Q: A tryptophan sits on a helix at the binding site of this target, a LuxR family transcriptional regulator from Pseudomonadota. How does a nanobody engage it and its neighbours?

Target: MLGPGVDKGDLPKFTKRELDVLSWTSQGKTAWEVSVILGMSEKTVNFHLGNAMRKLGVTSKHQAVLKCVAAGLL

Starting nanobody: QVQLQESGGGLVQAGGSLRLSCAASGSVGGIYIAGWYRQAPGKQRELVAHSRSDGSTTYADSVKGRFTISRDNAKNTVYLQMNSLKPEDTAVYYCNAGLDDSPDYVAVYWGQGTQVTVSS

Co-folded model of the target and the binder:
């Protein structure tokens, strides 16, 4: 059986930039490190991370990291 | 309807190898990001390997040097080559993938899982 909450029609859609930011953040990168990797400002990284967190229904980076595995966000 | 299907799991002796496959089917765009996760009974699901859109990869420390994630974009398939297997690698292995949904958006899916059992 698939893990809880895995359903094709219920998963949120992310922009590519949101997903890239989430992926690096889930590996323990800081917003500064992600900004260097992706070639954008730290402010822009935080904007994308914030949008992704809102879609996930979480209020912190830590919760977003935990949700990446459970909600299929990587 | 999009589906991810894992295959290639099974029973293998310690020191052996397996190659897992994860094929994306349905009316799908290409793979944007992908990863393999595993869950042993009574444990939390953990990242095993992740492949990003720029080709970079990340591995759990416990599998570095033994496991390799790769892709075949023409087949919309992700692989996990597992070498030098240990009993502690025993788990259900899940693939996950972000598939292109539209020019700017990616939808994320999980597979059903495939059992890997490594005997001593």
């Amino acid at each position: 059986m698939l893990g809880p909450g895995v359903d094709k029609g219920d998963l949120p859609k992310f922009t590519k930039r949101e997903l890239d930011v989430l992926s690096w953040t889930s590996q323990g990168k800081t917003a500064w490190e992600v900004s260097v990797i992706l070639g954008m400002s730290e402010k822009t990284v935080n904007f994308h991370l914030g949008n992704a967190m809102r879609k996930l229904g979480v209020t912190s980076k830590h919760q977003a990291v935990l949700k990446c595995v459970a909600a299929g966000l990587l | 309807q999009v589906q991810l299907q894992e295959s290639g799991g099974g029973l293998v002796q310690a020191g052996g190898s397996l190659r897992l496959s994860c094929a994306a089917s349905g009316s799908v765009g290409g793979i944007y990001i992908a990863g393999w996760y595993r869950q042993a009974p009574g444990k939390q699901r953990e990242l095993v390997a992740h492949s990003r859109s720029d080709g970079s990869t990340t591995y759990a420390d416990s599998v570095k040097g033994r496991f390799t994630i790769s892709r075949d974009n023409a087949k919309n398939t992700v692989y996990l080559q597992m070498n030098s297997l240990k009993p502690e690698d025993t788990a259900v292995y899940y693939c996950n993938a972000g598939l292109d949904d539209s020019p700017d958006y990616v939808a994320v899916y999980w597979g059903q899982g495939t059992q890997v059992t490594v005997s001593s």

A: Every structure and change in binding here is computed, and none is measured. Numbering runs sequentially along each chain, without an antibody scheme. The binder's CDR2 meets the target's S23, W24 and Q27, CDR1 lies against K16, L19 and D20, and CDR3 follows the target's K13 to K16 and reaches L73.

Q: The first round makes the binder substitutions I33P, R52L and V108L. Which way does binding move?

A: Predicted binding deteriorates. Originally I33 touches target L19, R52 hydrogen bonds to target S23 and rests on W24, and V108 meets target L73. The variant has no reliable pose, so the cause is unclear, and the starting design stays.

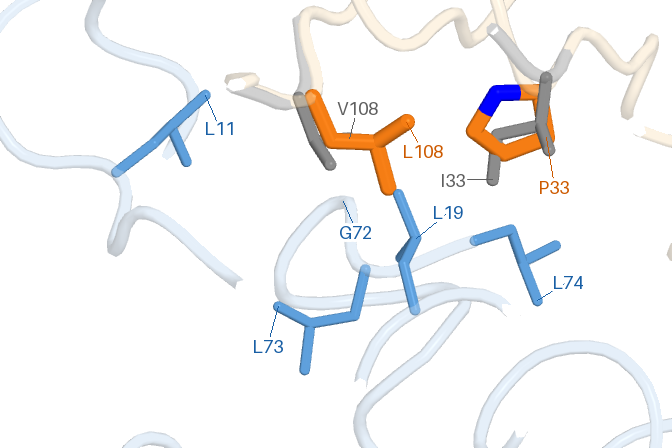
V108L and I33P on the earlier pose near target L19 and L73, with old side chains gray, new ones orange and target residues blue. Each close-up shows one of several predicted models, with close polar atoms joined by dashes; some don't hold up in repeat predictions, and the text doesn't count them.

Q: How does I33P with V106I affect recognition of the target?

A: Recognition is predicted to suffer. V106 in CDR3 bonds backbone to backbone with target F14 and lies against K16 and L19. Both substitutions border target L19, but the model cannot place the variant, and the pair is dropped.

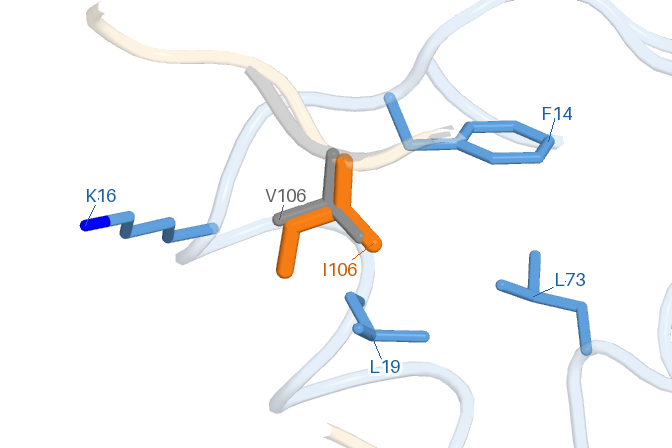
V106I beside target F14, K16 and L19.

Q: Are Y32N, S56N and P103D predicted to strengthen or weaken binding?

A: To weaken it. Y32 covers target K16 and hydrogen bonds to D20, S56 touches target W24, and P103 grazes target K16. Losing the ring at 32 may matter, though no dependable pose confirms it. None is kept.

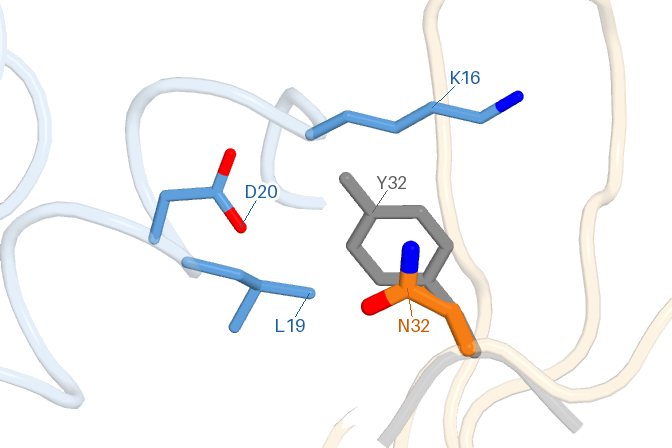
Y32N near target K16, L19 and D20.

Q: What do V106I and V108L do to binding strength?

A: Predicted strength increases, making this the best design so far. I106 retains the valine's contacts, while L108 reaches target F14 as well as L73. Framework L47 also meets target L74. Slightly larger aliphatic side chains probably fill this hydrophobic patch better.

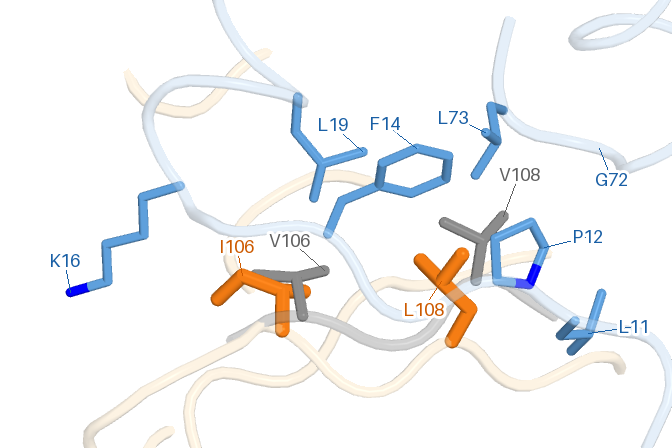
V106I and V108L among target F14, K16, L19 and L73.

Q: With T58H and I106L, does the binder hold on as well as before?

A: No, it is predicted to hold on far less well, so both are discarded. T58 in CDR2 had hydrogen bonded to target Q27, and I106 had paired with the backbone of target F14. Either that bond to Q27 or isoleucine's shape could matter; the pose is too uncertain to tell.

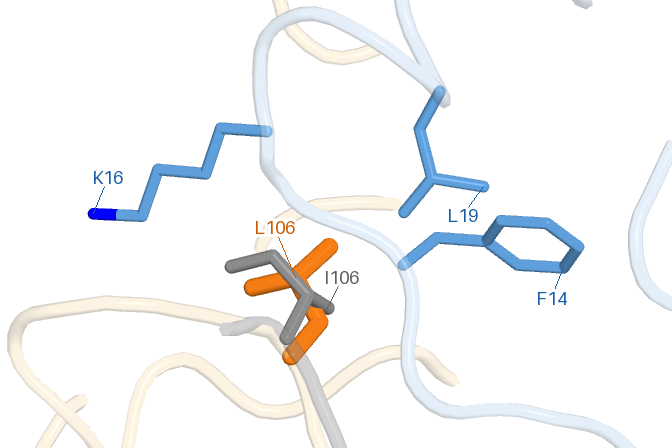
I106L beside target F14, K16 and L19.

Q: How do S53D and S56V affect the thermodynamic favourability of binding?

A: It goes down sharply in the prediction, and neither stays. In CDR2, S53 had brushed target D20 and S56 had touched target W24. An aspartate might repel D20, but there is no trustworthy pose to check.

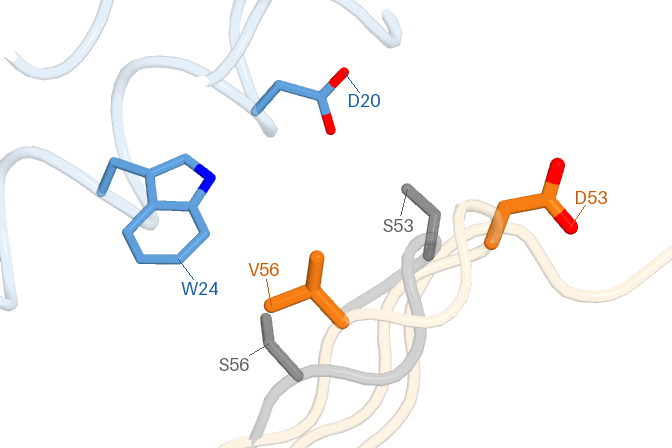
S56V and S53D near target W24 and D20.

Q: Which way does binding go with Y32H, S53K and L108V?

A: Predicted binding deteriorates greatly, and all three are set aside. They alter Y32, which bonds to target D20, and nearby S53, and shorten the leucine spanning target F14 and L73. Without a credible pose, their effects cannot be separated.

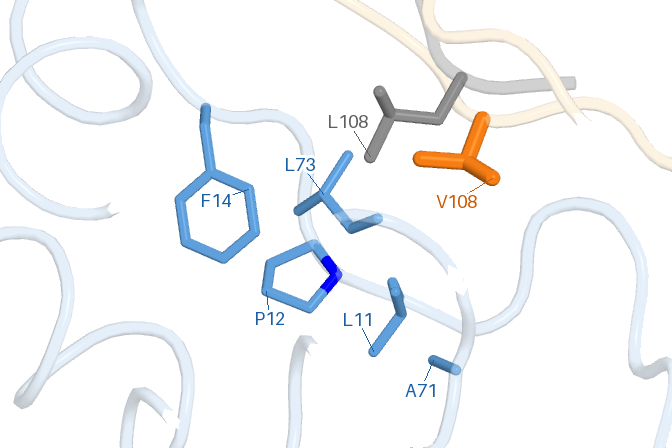
L108V near target F14 and L73.

Q: What does I33P alone do to recognition?

A: Predicted recognition improves, and the proline is kept. I33 only skimmed target L19 and S23, whereas P33 settles against L19. The binder shifts: D54 meets target W24, D101 forms a salt bridge with target K8, and A107 touches target K13. Y32 leaves target D20, and Y37 loses a bond to target L74.

Proline's compact ring may suit the helix surface. Both earlier variants carrying it lacked the I106 and L108 combination, so its value seems to depend on context.

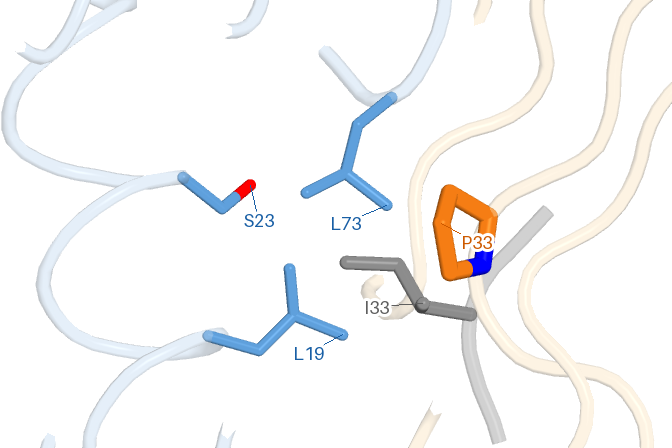
I33P beside target L19, S23 and L73.

Q: Do R52L, S56I and G98A strengthen or weaken binding?

A: They are predicted to strengthen it, and all carry forward. L52 keeps arginine's contact with target Q27 and adds L74, I56 sits more closely against Q27, and A98 in CDR3 now grazes target L19 and L73.

The pose moves again. H50 bonds to the backbone of target G72 and L73, and Y32 reaches target L19, while CDR3 loses bonds to target K8. More nonpolar surface plausibly helps, though no single substitution can take the credit.

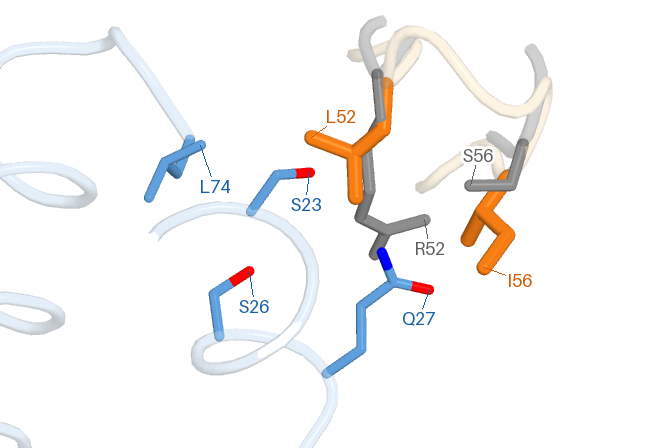
R52L and S56I near target S23, Q27 and L74.

Q: What is the impact of V28I and A34S on binding strength?

A: Predicted strength is essentially unaffected. Neither CDR1 position makes a lasting contact with the target before or after, and the best design so far stands.

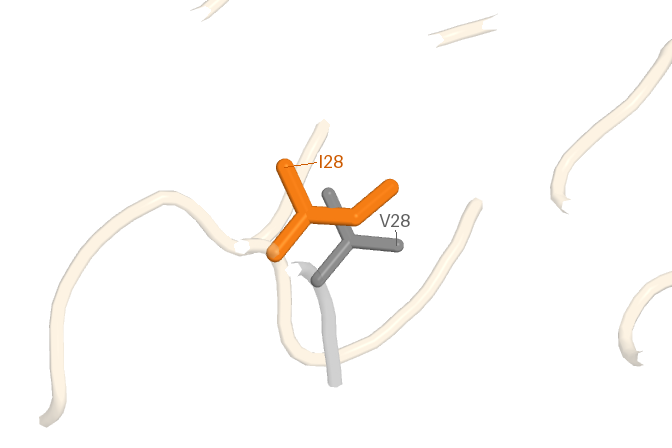
V28I, with no target residue close enough to draw.

Q: Does the H50L and D54L variant hold on as well?

A: No, its predicted hold is far weaker, and it is rejected. H50 had bonded to the backbone of target G72 and L73, and D54 had touched target W24. A leucine side chain cannot make hydrogen bonds, which is a likely cost, although the variant's placement is unresolved.

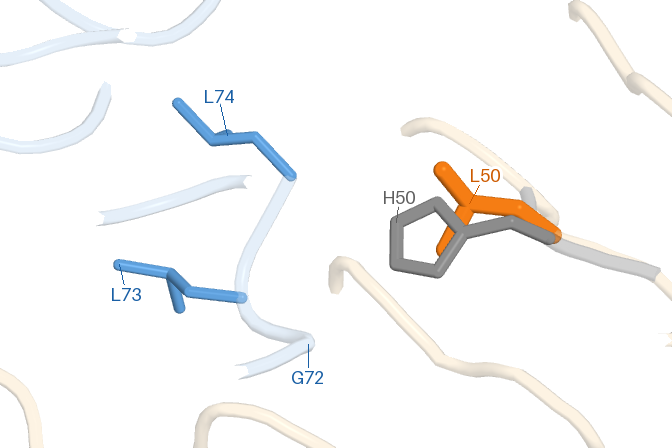
H50L on the earlier pose, beside target G72, L73 and L74.

Q: How favourable is binding with D101S and L108F?

A: Much less favourable, the model predicts, so neither is retained. Serine cannot reproduce D101's salt bridge with target K13, and phenylalanine may crowd target G72 and L73, where L108 sat. No convincing pose distinguishes these explanations.

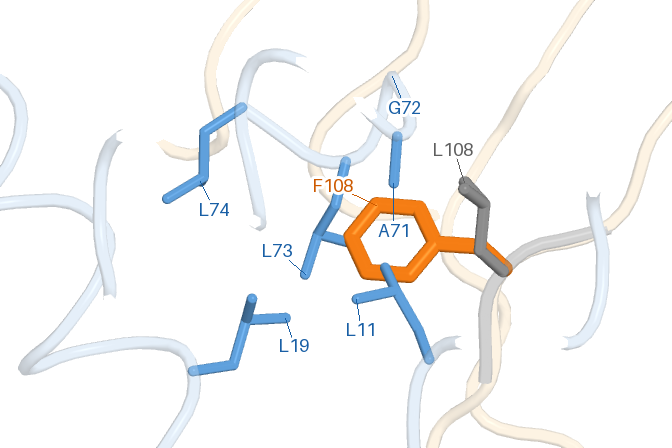
L108F on the earlier pose, near target G72 and L73.

Q: In which direction do D54E and G55Y move binding?

A: Predicted binding improves, and both join the best design so far. The contacts do not explain why. D54 had touched target W24, yet neither new CDR2 residue steadily meets the target. L52 gains target S23, and H50 loses its bond to target G72.

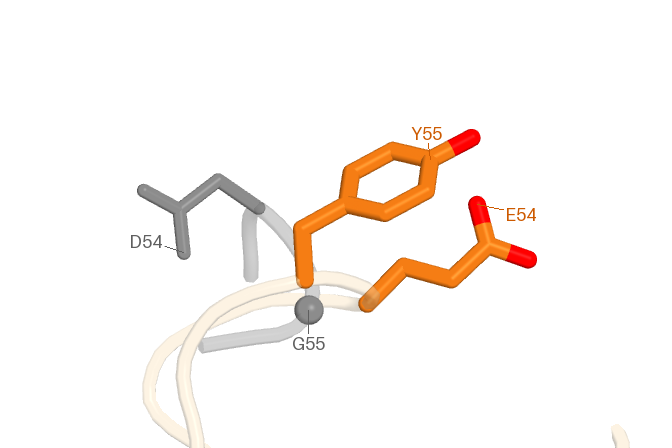
D54E and G55Y, with the old binder laid onto the new pose and no target residue close enough to draw.

Q: How does recognition respond to L52G and D104N?

A: It suffers in the prediction, and the pair is dropped. G52 loses the leucine's contacts with target S23, Q27 and L74, while position 104 stays marginal, near target F14 and T15. The binder shifts, and W110 leaves target V6. The missing leucine is the likelier cause.

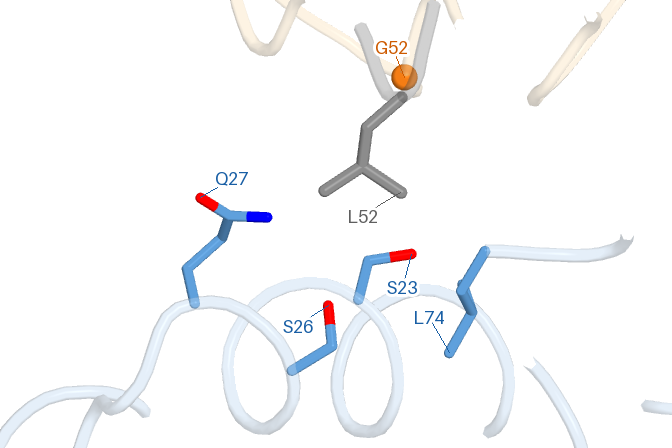
L52G near target S23, Q27 and L74.

Q: Would Y32H, S53N and T57L strengthen or weaken binding?

A: They are predicted to strengthen it, and all are adopted. H32 lies against target K16 and L19 as tyrosine did, and positions 53 and 57 remain away from the target. In the framework, R45 and W110 gain target L2 and Q112 gains target P4, while W110 gives up V6. These distant contacts may contribute, but their link to the substitutions is unclear.

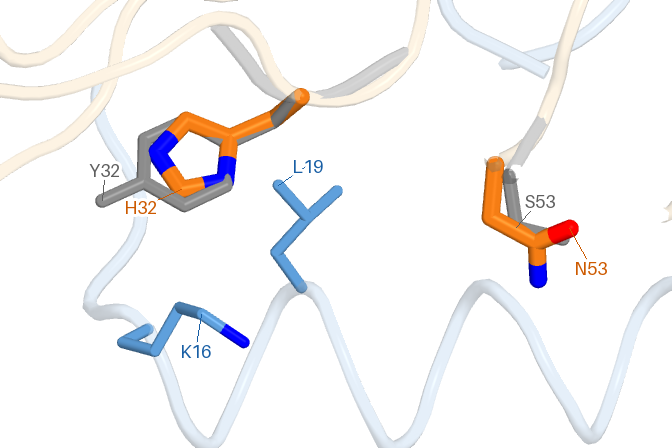
Y32H and S53N, with target K16 and L19.

Q: What does I106W do to binding strength?

A: Predicted strength decreases steeply, so isoleucine stays. W106 touches target F14 and L19 but loses K16. It still hydrogen bonds to F14, though the backbone-to-backbone pairing is gone. The bulky ring probably pushes CDR3 out of alignment.

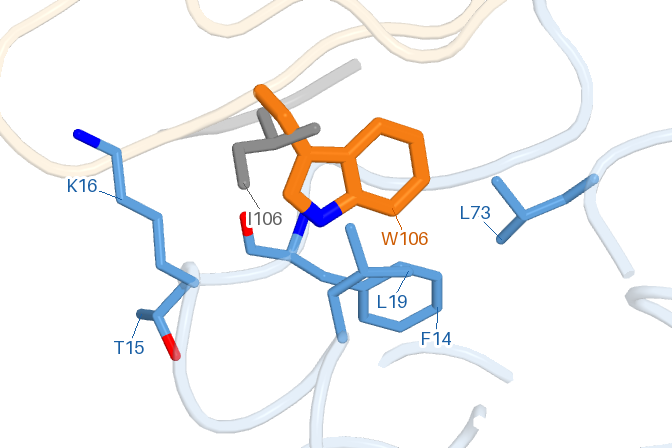
I106W among target F14, K16 and L19.

Q: With I56V, A107R and Y109W, does the binder hold on as well?

A: No, it is expected to hold on less well, and none is kept. V56 loses target W24 and only brushes Q27. R107 and W109 both reach target K8, but the arginine brings positive charge close to target K13. D101 also sits less closely against K13, and the framework loses contacts with target L2. Repulsion and lost packing may outweigh the gains.

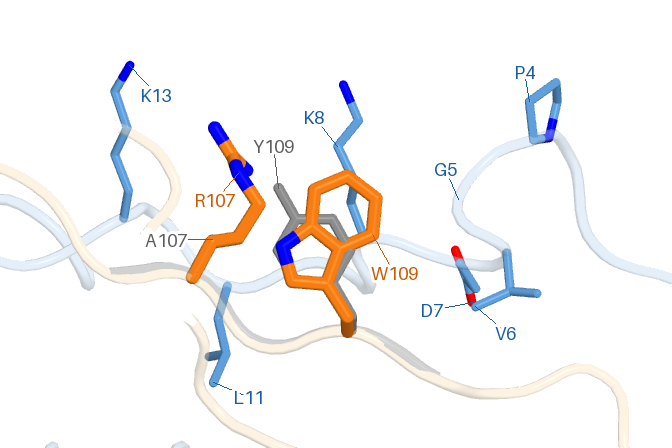
Y109W and A107R near target G5, K8 and K13.

Q: How do L52A and Y109Q affect the favourability of binding?

A: Computed favourability falls a long way, and both are discarded. A52 no longer reaches target S23 or Q27, and position 109 has no stable contact either way. W110 and Q112 lose target L2 and P4, though D100 gains a salt bridge with target K16. As with glycine, a small residue at 52 appears to leave a gap.

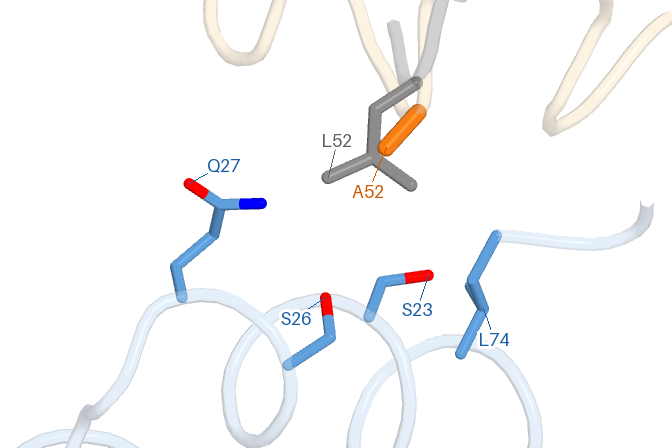
L52A near target S23 and Q27.

Q: Which way does binding change with I106D and L108A?

A: Predicted binding deteriorates badly, and neither is taken up. Aspartate replaces the isoleucine against target K16 and L19, and alanine shortens the leucine against target G72 and L73. Both remove hydrophobic surface, a plausible cause, but no reliable pose emerges.

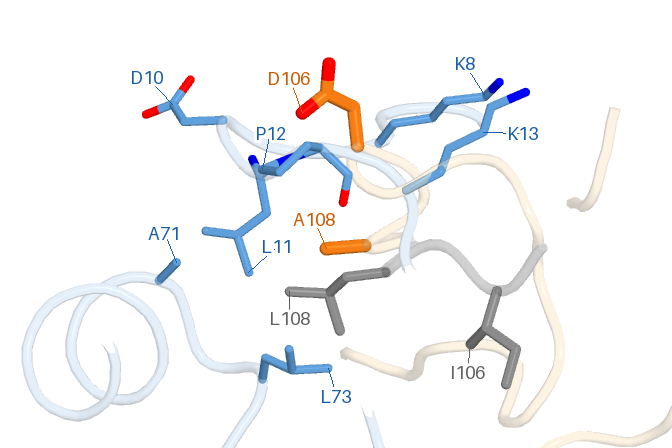
L108A and I106D on the earlier pose, near target L11, K13 and L73.

Q: Which design is best overall?

A: The one from the Y32H, S53N and T57L round, which also carries I33P, R52L, D54E, G55Y, S56I, G98A, V106I and V108L. It is predicted to bind far better than the start, with a confidently modelled interface.

Final nanobody: QVQLQESGGGLVQAGGSLRLSCAASGSVGGIHPAGWYRQAPGKQRELVAHSLNEYILTYADSVKGRFTISRDNAKNTVYLQMNSLKPEDTAVYYCNAALDDSPDYIALYWGQGTQVTVSS

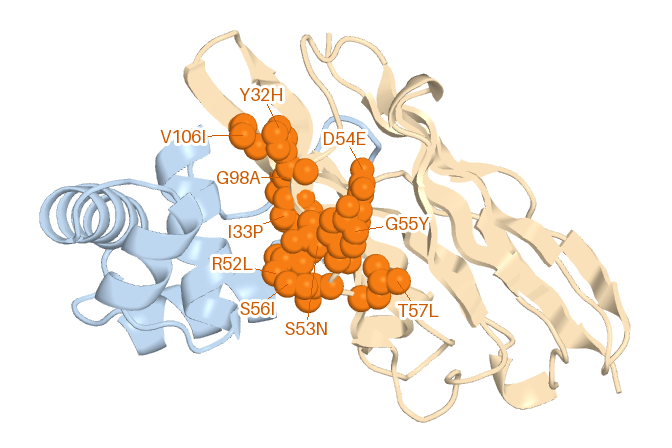
The final complex, with the target pale blue, the binder pale orange and side chains that differ from the start as orange spheres.

Q: What does this target want from a binder?

A: The predictions favor medium-sized aliphatic side chains in CDR3: isoleucine at 106 against target K16 and L19, with its backbone paired to F14, and leucine at 108 against target G72 and L73. With those in place, proline at 33 suits target L19, alongside a ring at 32. In CDR2, they favor leucine at 52 and isoleucine at 56 over target S23, W24 and Q27.

Polar contacts worth preserving are H50 to the backbone of target L73 and D101 to target K13. The framework also takes part, meeting target L2, P4, A70 and G72.

The clearest thing to avoid is tryptophan at 106. Substitutions seen only in combination also suggest avoiding a tiny residue at 52, a charge at 106, a smaller or aromatic residue at 108, and positive charge beside target K13.